The starting design was a 113-residue nanobody modelled against an ArsR family transcriptional regulator from Haladaptatus. It sat across two helical stretches of the target and their neighbouring loops, using all three CDRs and part of its framework. All structures and outcomes described here were computed, and none was measured.

Target sequence: MSQGAGVRPNDESNHFDVFEVFDVITQQTRKDLIADIVGHPKGMPSMKELQYLNPDVDRTTILGHLRKLMDANVVDSVAFPDGQRPDEGPYKFYYITERARELFDKNGIFDPDVRRPLYAQVEKPADVKHAEELARPQLE

Starting nanobody: DVQLVESGGGLVQPGGSLRLSCAASESILSLNRMAWYRQGPGEQRELVAVIFSGGSTSYADSVKGRFTISRDNAKNMVYLLMSNLRPEDTAVYYCNRLWGAPWGQGTQVTVSS

Here is the predicted structure of the unmutated complex.
Amino acid sequence: MSQGAGVRPNDESNHFDVFEVFDVITQQTRKDLIADIVGHPKGMPSMKELQYLNPDVDRTTILGHLRKLMDANVVDSVAFPDGQRPDEGPYKFYYITERARELFDKNGIFDPDVRRPLYAQVEKPADVKHAEELARPQLE
Amino acid sequence: DVQLVESGGGLVQPGGSLRLSCAASESILSLNRMAWYRQGPGEQRELVAVIFSGGSTSYADSVKGRFTISRDNAKNMVYLLMSNLRPEDTAVYYCNRLWGAPWGQGTQVTVSS
């Protein structure tokens, strides 16, 4: 893109900058979303499940925070392919990237063994329980 | 991270009441999800109540109708008002962010006749 002493505009497609990651994960709502993803029994909540756990944060705000986490390669998403989507329930799910998981482990933060038992204690209505129980699409 | 200090525990008779307090080291306005947990002798820690920044609350079935969680953002305080206490409520009570770690010292509640 901009040549010479310029910026590399496409570096972000496979980017994982530790300083950027720590910067984006300090915001409280983004911390809450990471904790929700880590605490999920499949590690892959849908938007419905994230909204349930964040009732005082609107959907657009949640999406904006997820986008920032995805831009920093902390979170990614996966969806059922067309033709394999369930008739009812969510079809897209969010998960912690392998690189982010490694960084968290090295720093002793967002430990799944701490978070998952606590997540399991939350009472959930039937539709949220259904979303939690759906099989997840394969990563790739 | 924010430091949270629990207080207000003690010995109480069955049917009695206590109010637990949780003092935060910094403003709780940015803490979207605050919770009380408890751990009885030989038991796993369990979630008791949650309060969200907008005032929404959630309770464990075992305490619904008896316990009330509240927050005072101006004083950086979260409270748990416990009424009609039973021996089964005997536990160390902890305040934390929902899914938070690490845990503080907690405050002991003992319900005994």
């Amino acid at each position: 893109m901009s040549q010479g002493a310029g910026v590399r505009p496409n570096d972000e497609s496979n980017h994982f900058d530790v300083f950027e990651v720590f910067d984006v994960i300090t915001q409280q709502t983004r911390k809450d979303l990471i904790a929700d993803i880590v605490g999920h029994p499949k590690g892959m909540p849908s938007m419905k499940e994230l909204q349930y756990l964040n009732p005082d944060v609107d959907r657009t705000t949640i999406l904006g925070h997820l986008r920032k986490l995805m831009d920093a390669n902390v979170v990614d998403s996966v969806a059922f392919p067309d033709g394999q989507r369930p008739d009812e329930g969510p079809y897209k799910f969010y998960y912690i990237t392998e690189r982010a998981r490694e960084l968290f482990d090295k720093n002793g933060i967002f430990d799944p063994d701490v978070r998952r038992p606590l997540y399991a204690q939350v009472e959930k209505p039937a539709d949220v329980k259904h979303a939690e129980e759906l099989a997840r699409p394969q990563l790739e | 991270d924010v430091q949270l200090v629990e207080s207000g525990g003690g010995l109480v008779q069955p049917g009695g009441s206590l109010r637990l307090s949780c003092a935060a080291s910094e403003s709780i306005l940015s803490l979207n999800r605050m919770a009380w947990y408890r751990q009885g002798p030989g038991e796993q820690r369990e979630l008791v109540a949650v309060i969200f920044s907008g005032g929404s609350t959630s309770y464990a079935d075992s305490v619904k109708g008896r316990f009330t969680i509240s927050r005072d953002n101006a004083k950086n305080m979260v409270y748990l008002l416990m009424s009609n206490l039973r021996p089964e409520d005997t536990a160390v009570y902890y305040c934390n962010r929902l899914w938070g770690a690490p845990w503080g010292q907690g405050t002991q509640v003992t319900v005994s006749s």

Residues are numbered sequentially along each chain, without an antibody numbering scheme. In CDR1, R33 reached the target's acidic D32 and D36, while CDR2 lay along the target loop containing P55 and D56. In CDR3, W99 rested against the target's A35, R115, L118, Y119 and V122, and the framework's Y37 and W103 also covered target L118. This design was the initial parent sequence, meaning the best design so far, from which each mutant was made.

The first mutant was R33Y/S53T. R33 formed salt bridges with target D32 and D36 and hydrogen bonds to N54 and the L53 backbone, whereas S53, in CDR2, only grazed target D56. The mutant was predicted to be a far worse binder, and no reliable pose emerged. Tyrosine cannot supply arginine's positive charge, a likely cause, although S53T may have contributed.

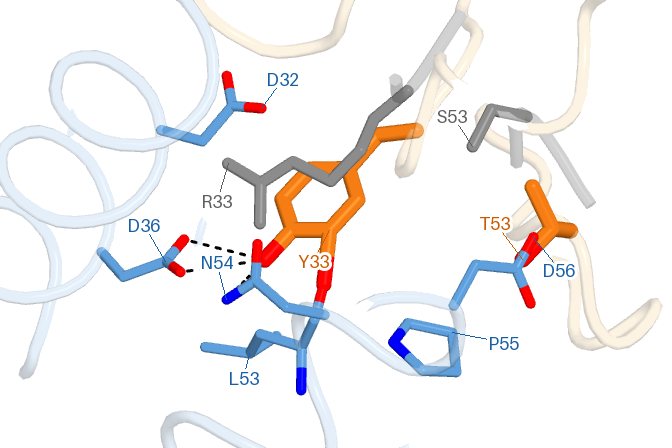
R33Y/S53T near target D32, D36 and L53 to D56, with old side chains gray, new ones orange and target residues blue. The close-ups each come from a single predicted structure, whose polar contacts are dashed; a bond that most other predictions lack is treated as absent in the text.

S30H/R33H replaced the same arginine along with a CDR1 serine that brushed target Q28. Predicted affinity fell sharply from that of the parent sequence, again without a dependable pose. Histidine is shorter than arginine and mostly neutral, so it probably could not serve the two aspartates.

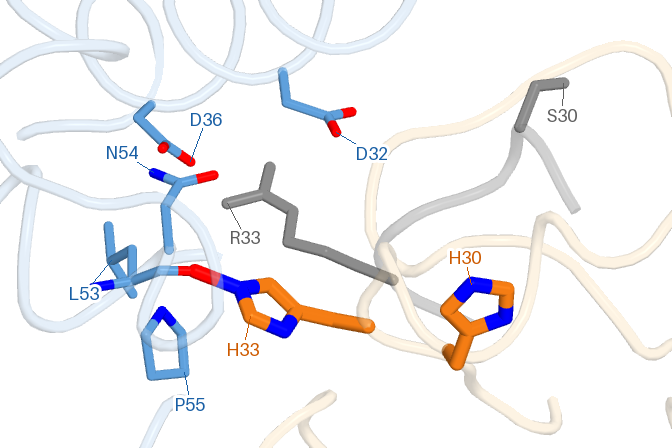
S30H/R33H with target D32, D36, L53, N54 and P55.

N32H/S53N changed a CDR1 asparagine that hydrogen-bonded to target T29 and D32, together with the serine beside target D56. Computed affinity roughly matched that of the parent sequence, which was kept. H32 lay against target T29 without the old hydrogen bonds, and N53 made a backbone hydrogen bond to target D56. The loss and gain may have cancelled, or neither mattered much.

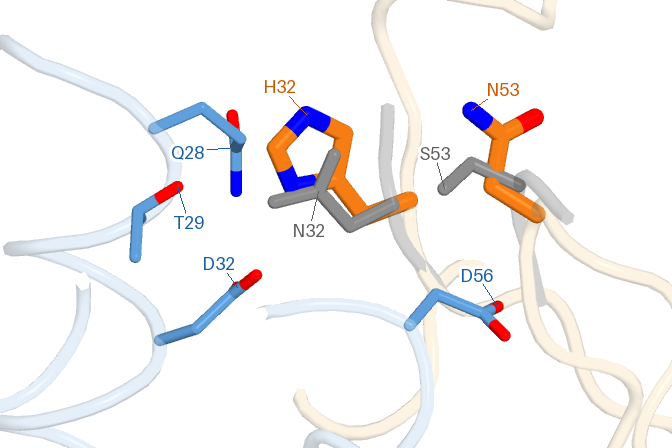
N32H/S53N with target Q28, T29, D32 and D56.

L31Y/R33Y altered a CDR1 leucine at the fringe of target Q28 and the salt-bridging arginine. The pair greatly weakened predicted binding and left no credible pose. Different partner mutations had now accompanied the loss of R33 with the same result, suggesting that the arginine was the common cause.

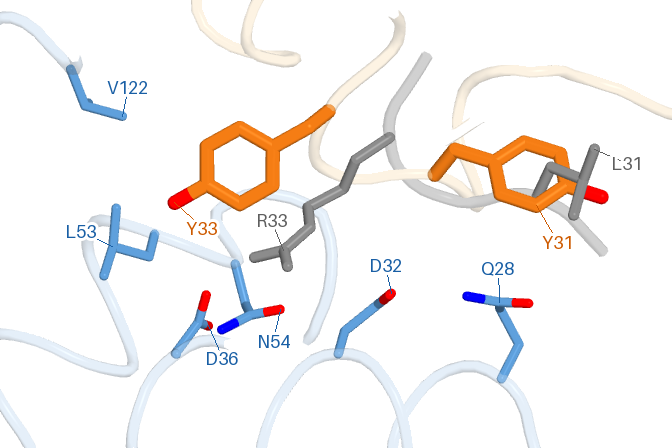
L31Y/R33Y with target Q28, D32, D36, L53, N54 and V122.

In N32D/G54E, the asparagine bonded to target T29 and D32 was replaced, as was a CDR2 glycine whose backbone bonded to target D56. This was a much poorer binder in the model, which could not place it with confidence. Each mutation put a carboxylate where it would face a target aspartate, making repulsion a plausible explanation.

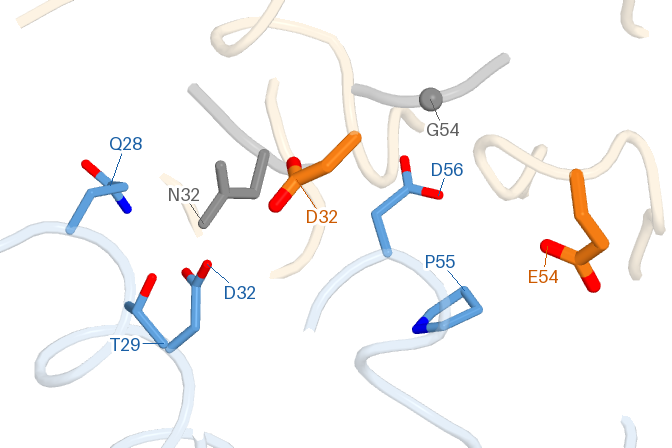
N32D/G54E with target Q28, T29, D32, P55 and D56.

S53A/S58N changed two CDR2 serines, the first skimming target D56 and the second lacking any steady contact. Predicted affinity improved greatly, and this mutant became the parent sequence. A53 remained marginal, but N58 hydrogen-bonded to target Y52 and the backbone of E123, while the framework's K64 lost its salt bridge to that glutamate. The longer amide probably reached partners that serine could not, though the mutations were not tested separately.

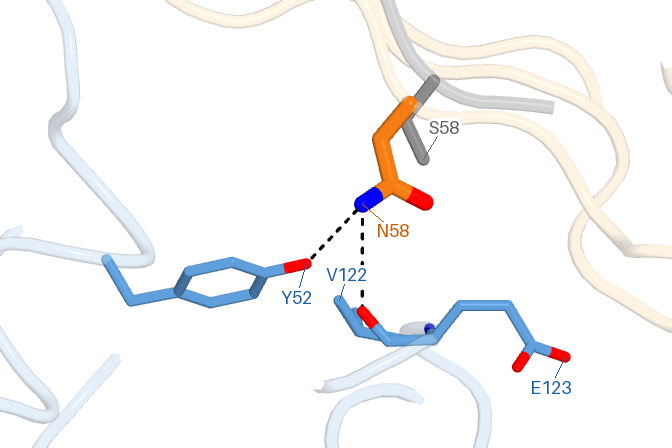
S58N with target Y52, V122 and E123.

F52L/N58D replaced the CDR2 phenylalanine resting on target P55 and the newly bonded asparagine. Expected affinity dropped far below that of the parent sequence, and no trustworthy pose was found. Leucine lacks the flat ring that stacks well on proline, and aspartate would trade a hydrogen-bond donor for a negative charge near target E123. Either could have been responsible.

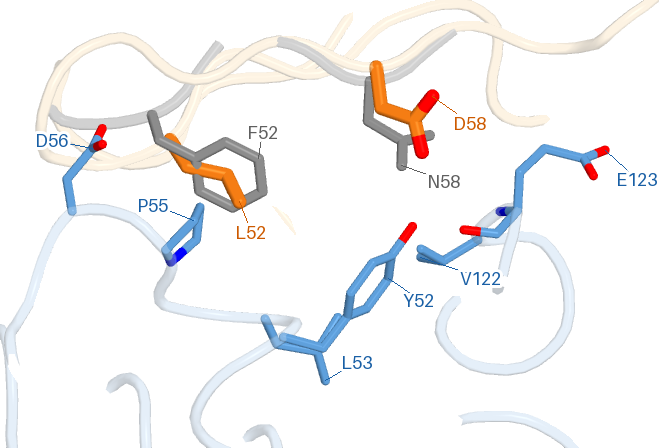
F52L/N58D laid onto the earlier design's pose, with target Y52, L53, P55, D56, V122 and E123.

L31Y/G54N changed the leucine near target Q28 and the glycine bonded to target D56. These mutations weakened modelled binding severely. Y31 settled against target Q28, but N54 lost the backbone bond and only brushed target P55. The framework's R45 and L47 also lost contacts with target Q121 and V122, respectively. A side chain at position 54 may have disturbed a turn suited to glycine.

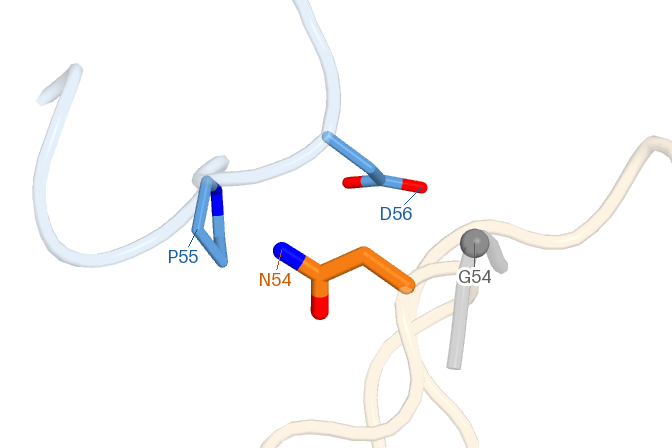
G54N with target P55 and D56.

N32H/S56Y replaced the binder's N32, which contacted target Q28, T29 and D32, and its S56, which lay on target P55 and hydrogen-bonded to D56. The prediction was a far weaker binder. H32 merely grazed target T29 and V57, and Y56 did likewise with target Y52 and P55. Since N32H had been tolerated in another pairing, the bulky tyrosine was the likelier cause.

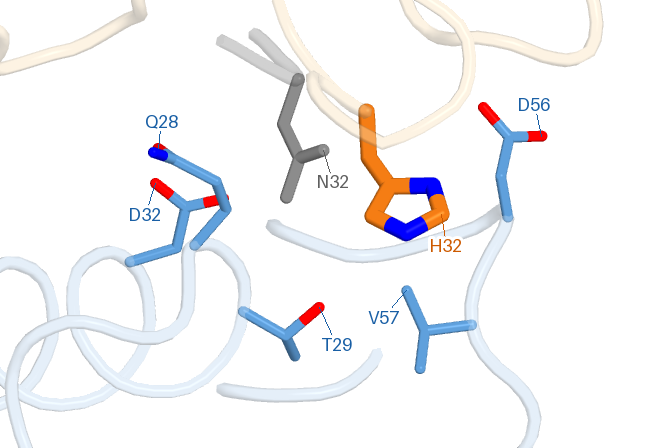
N32H with target Q28, T29, D32, D56 and V57.

F52D/G100E changed the ring on target P55 and a CDR3 glycine with no lasting contact. Predicted affinity was greatly diminished, and the model found no convincing pose. Aspartate would remove a nonpolar surface and bring negative charge near target D56, although the loss of glycine's flexibility could also have mattered.

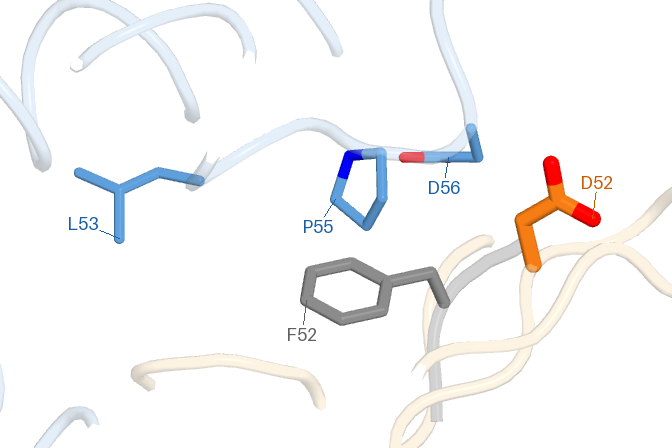
F52D with target L53, P55 and D56.

F52M/N58M put methionine in place of both the ring on target P55 and the amide bonded to target Y52 and E123. Computed affinity decreased steeply relative to the parent sequence. M52 still lay on target P55 and M58 on target Y52, but the hydrogen bonds at position 58 were gone. The binder's K64 regained target E123 and its R97 bonded to target Q28, yet these additions evidently did not compensate.

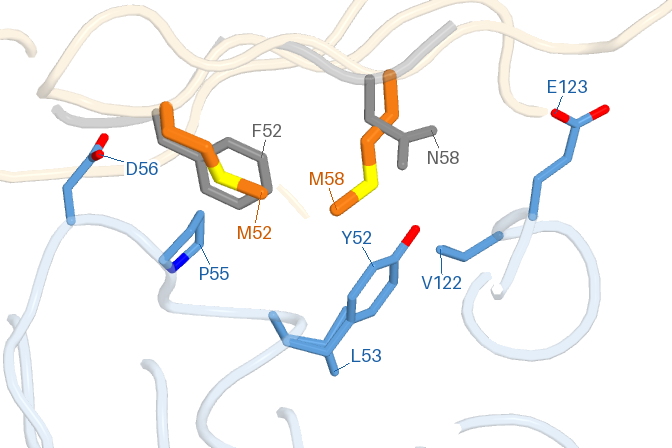
F52M/N58M with target Y52, L53, P55, D56, V122 and E123.

L31W/A101D altered the leucine beside target Q28 and a CDR3 alanine that had no steady partner. The pair had little effect on predicted binding, and the parent sequence stood. W31 remained peripheral, while D101 formed a salt bridge with target R115. Gains elsewhere came with losses, including the bond from the binder's S56 to target D56, which may have offset the new charge pair.

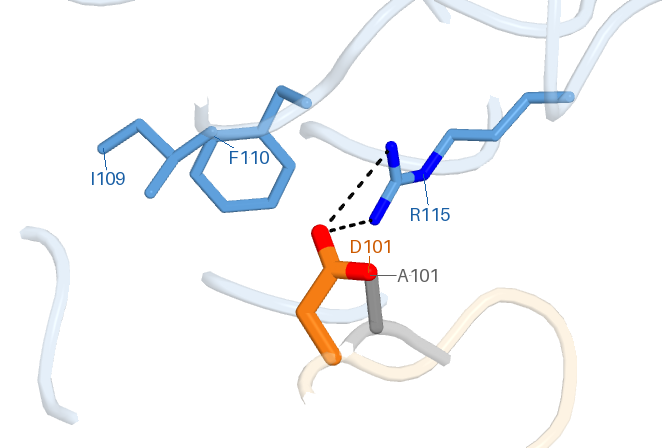
A101D with target I109, F110 and R115, the old binder laid onto the new pose.

G55K/A101M changed a CDR2 glycine that skimmed target D56, along with the same free alanine. The mutant was predicted to be a worse binder. K55 found no steady partner despite the nearby aspartate, and M101 only brushed target R115. Other contacts shifted in both directions and did not clearly explain the decline.

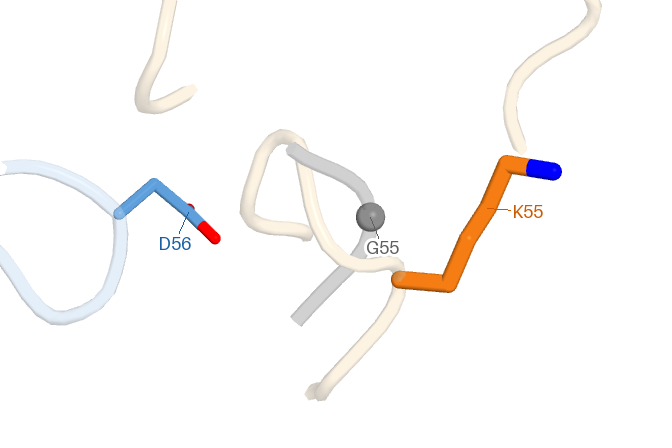
G55K with target D56.

F52G/N58K again replaced the residues that met target P55 and target Y52 and E123. Modelled affinity fell far short of that of the parent sequence. G52 left target P55 and only grazed D56, while K58 lay against target Y52 without a salt bridge to E123. Losing the ring and the amide's hydrogen bonds together probably loosened CDR2.

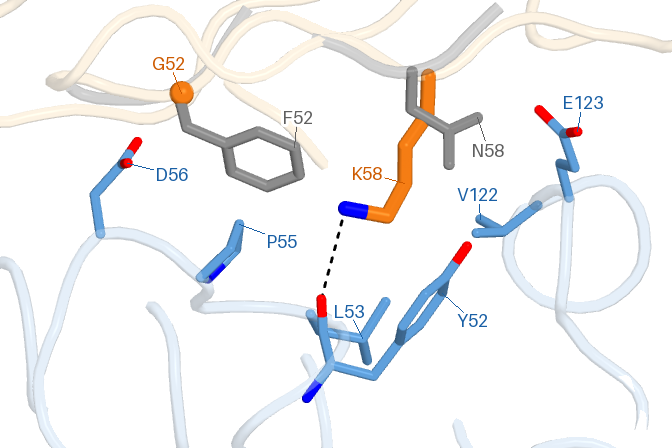
F52G/N58K with target Y52, L53, P55, D56, V122 and E123.

S30P/F52L changed the serine near target Q28 and the phenylalanine on target P55. Predicted affinity was much lower, with no reliable pose. N58 was intact this time, strengthening the case that F52 itself mattered, although proline could have distorted CDR1.

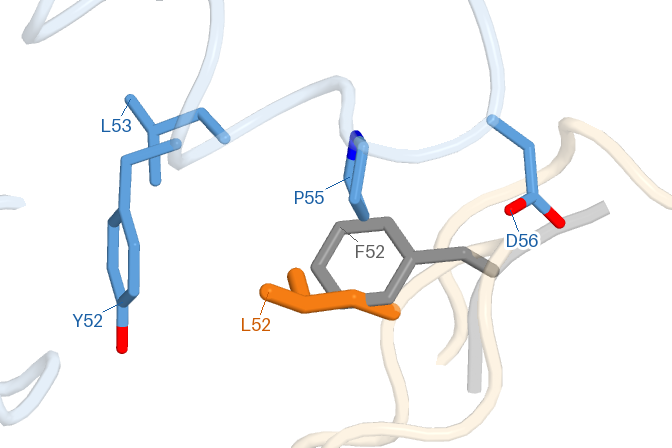
F52L with target Y52, L53, P55 and D56.

W99F/A101E changed the unengaged alanine and the tryptophan that covered target A35, L53, R115, L118, Y119 and V122 and hydrogen-bonded to D36. The pair greatly improved predicted binding and was carried forward. F99 gave up the bond to target D36 but kept most of the packing and a backbone bond to target R115. E101 formed a salt bridge with that arginine, lay against target I109 and hydrogen-bonded to the F110 backbone, while the binder's D1 paired with target K31. Glutamate's extra length may have allowed contacts that aspartate missed, but the smaller ring could share the credit.

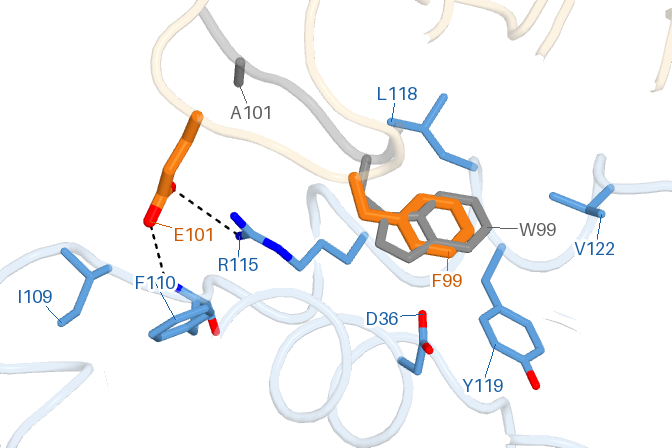
W99F/A101E with target D36, I109, F110, R115, L118, Y119 and V122.

The best design overall was therefore S53A/S58N/W99F/A101E, which had a confidently modelled interface and was predicted to bind far better than the start. In this model, N58 contacted target E123 but no longer bonded to Y52, and K64 again paired with target E123.

Final nanobody: DVQLVESGGGLVQPGGSLRLSCAASESILSLNRMAWYRQGPGEQRELVAVIFAGGSTNYADSVKGRFTISRDNAKNMVYLLMSNLRPEDTAVYYCNRLFGEPWGQGTQVTVSS

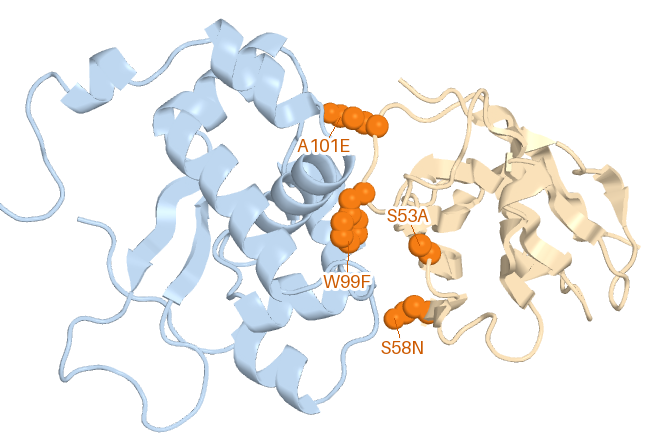
The whole final complex, with the target pale blue, the binder pale orange and side chains that differ from the start as orange spheres.

The predictions favored a binder with arginine at position 33 for target D32 and D36, phenylalanine at 52 for target P55, and asparagine at 58 for the backbone of target E123. They also favored an aromatic ring at 99 on the target's A35, L118, Y119 and V122, best as phenylalanine paired with glutamate at 101 reaching target R115 and F110. Small residues at binder positions 53 to 56 suited the loop around target D56, while position 31 could accept a large ring. The models disfavored mutants that removed R33, F52 or N58, replaced the glycines at 54 or 55, or set acids opposite target D32, D56 or E123. Because every mutation was made in a pair, these individual preferences remain inferences.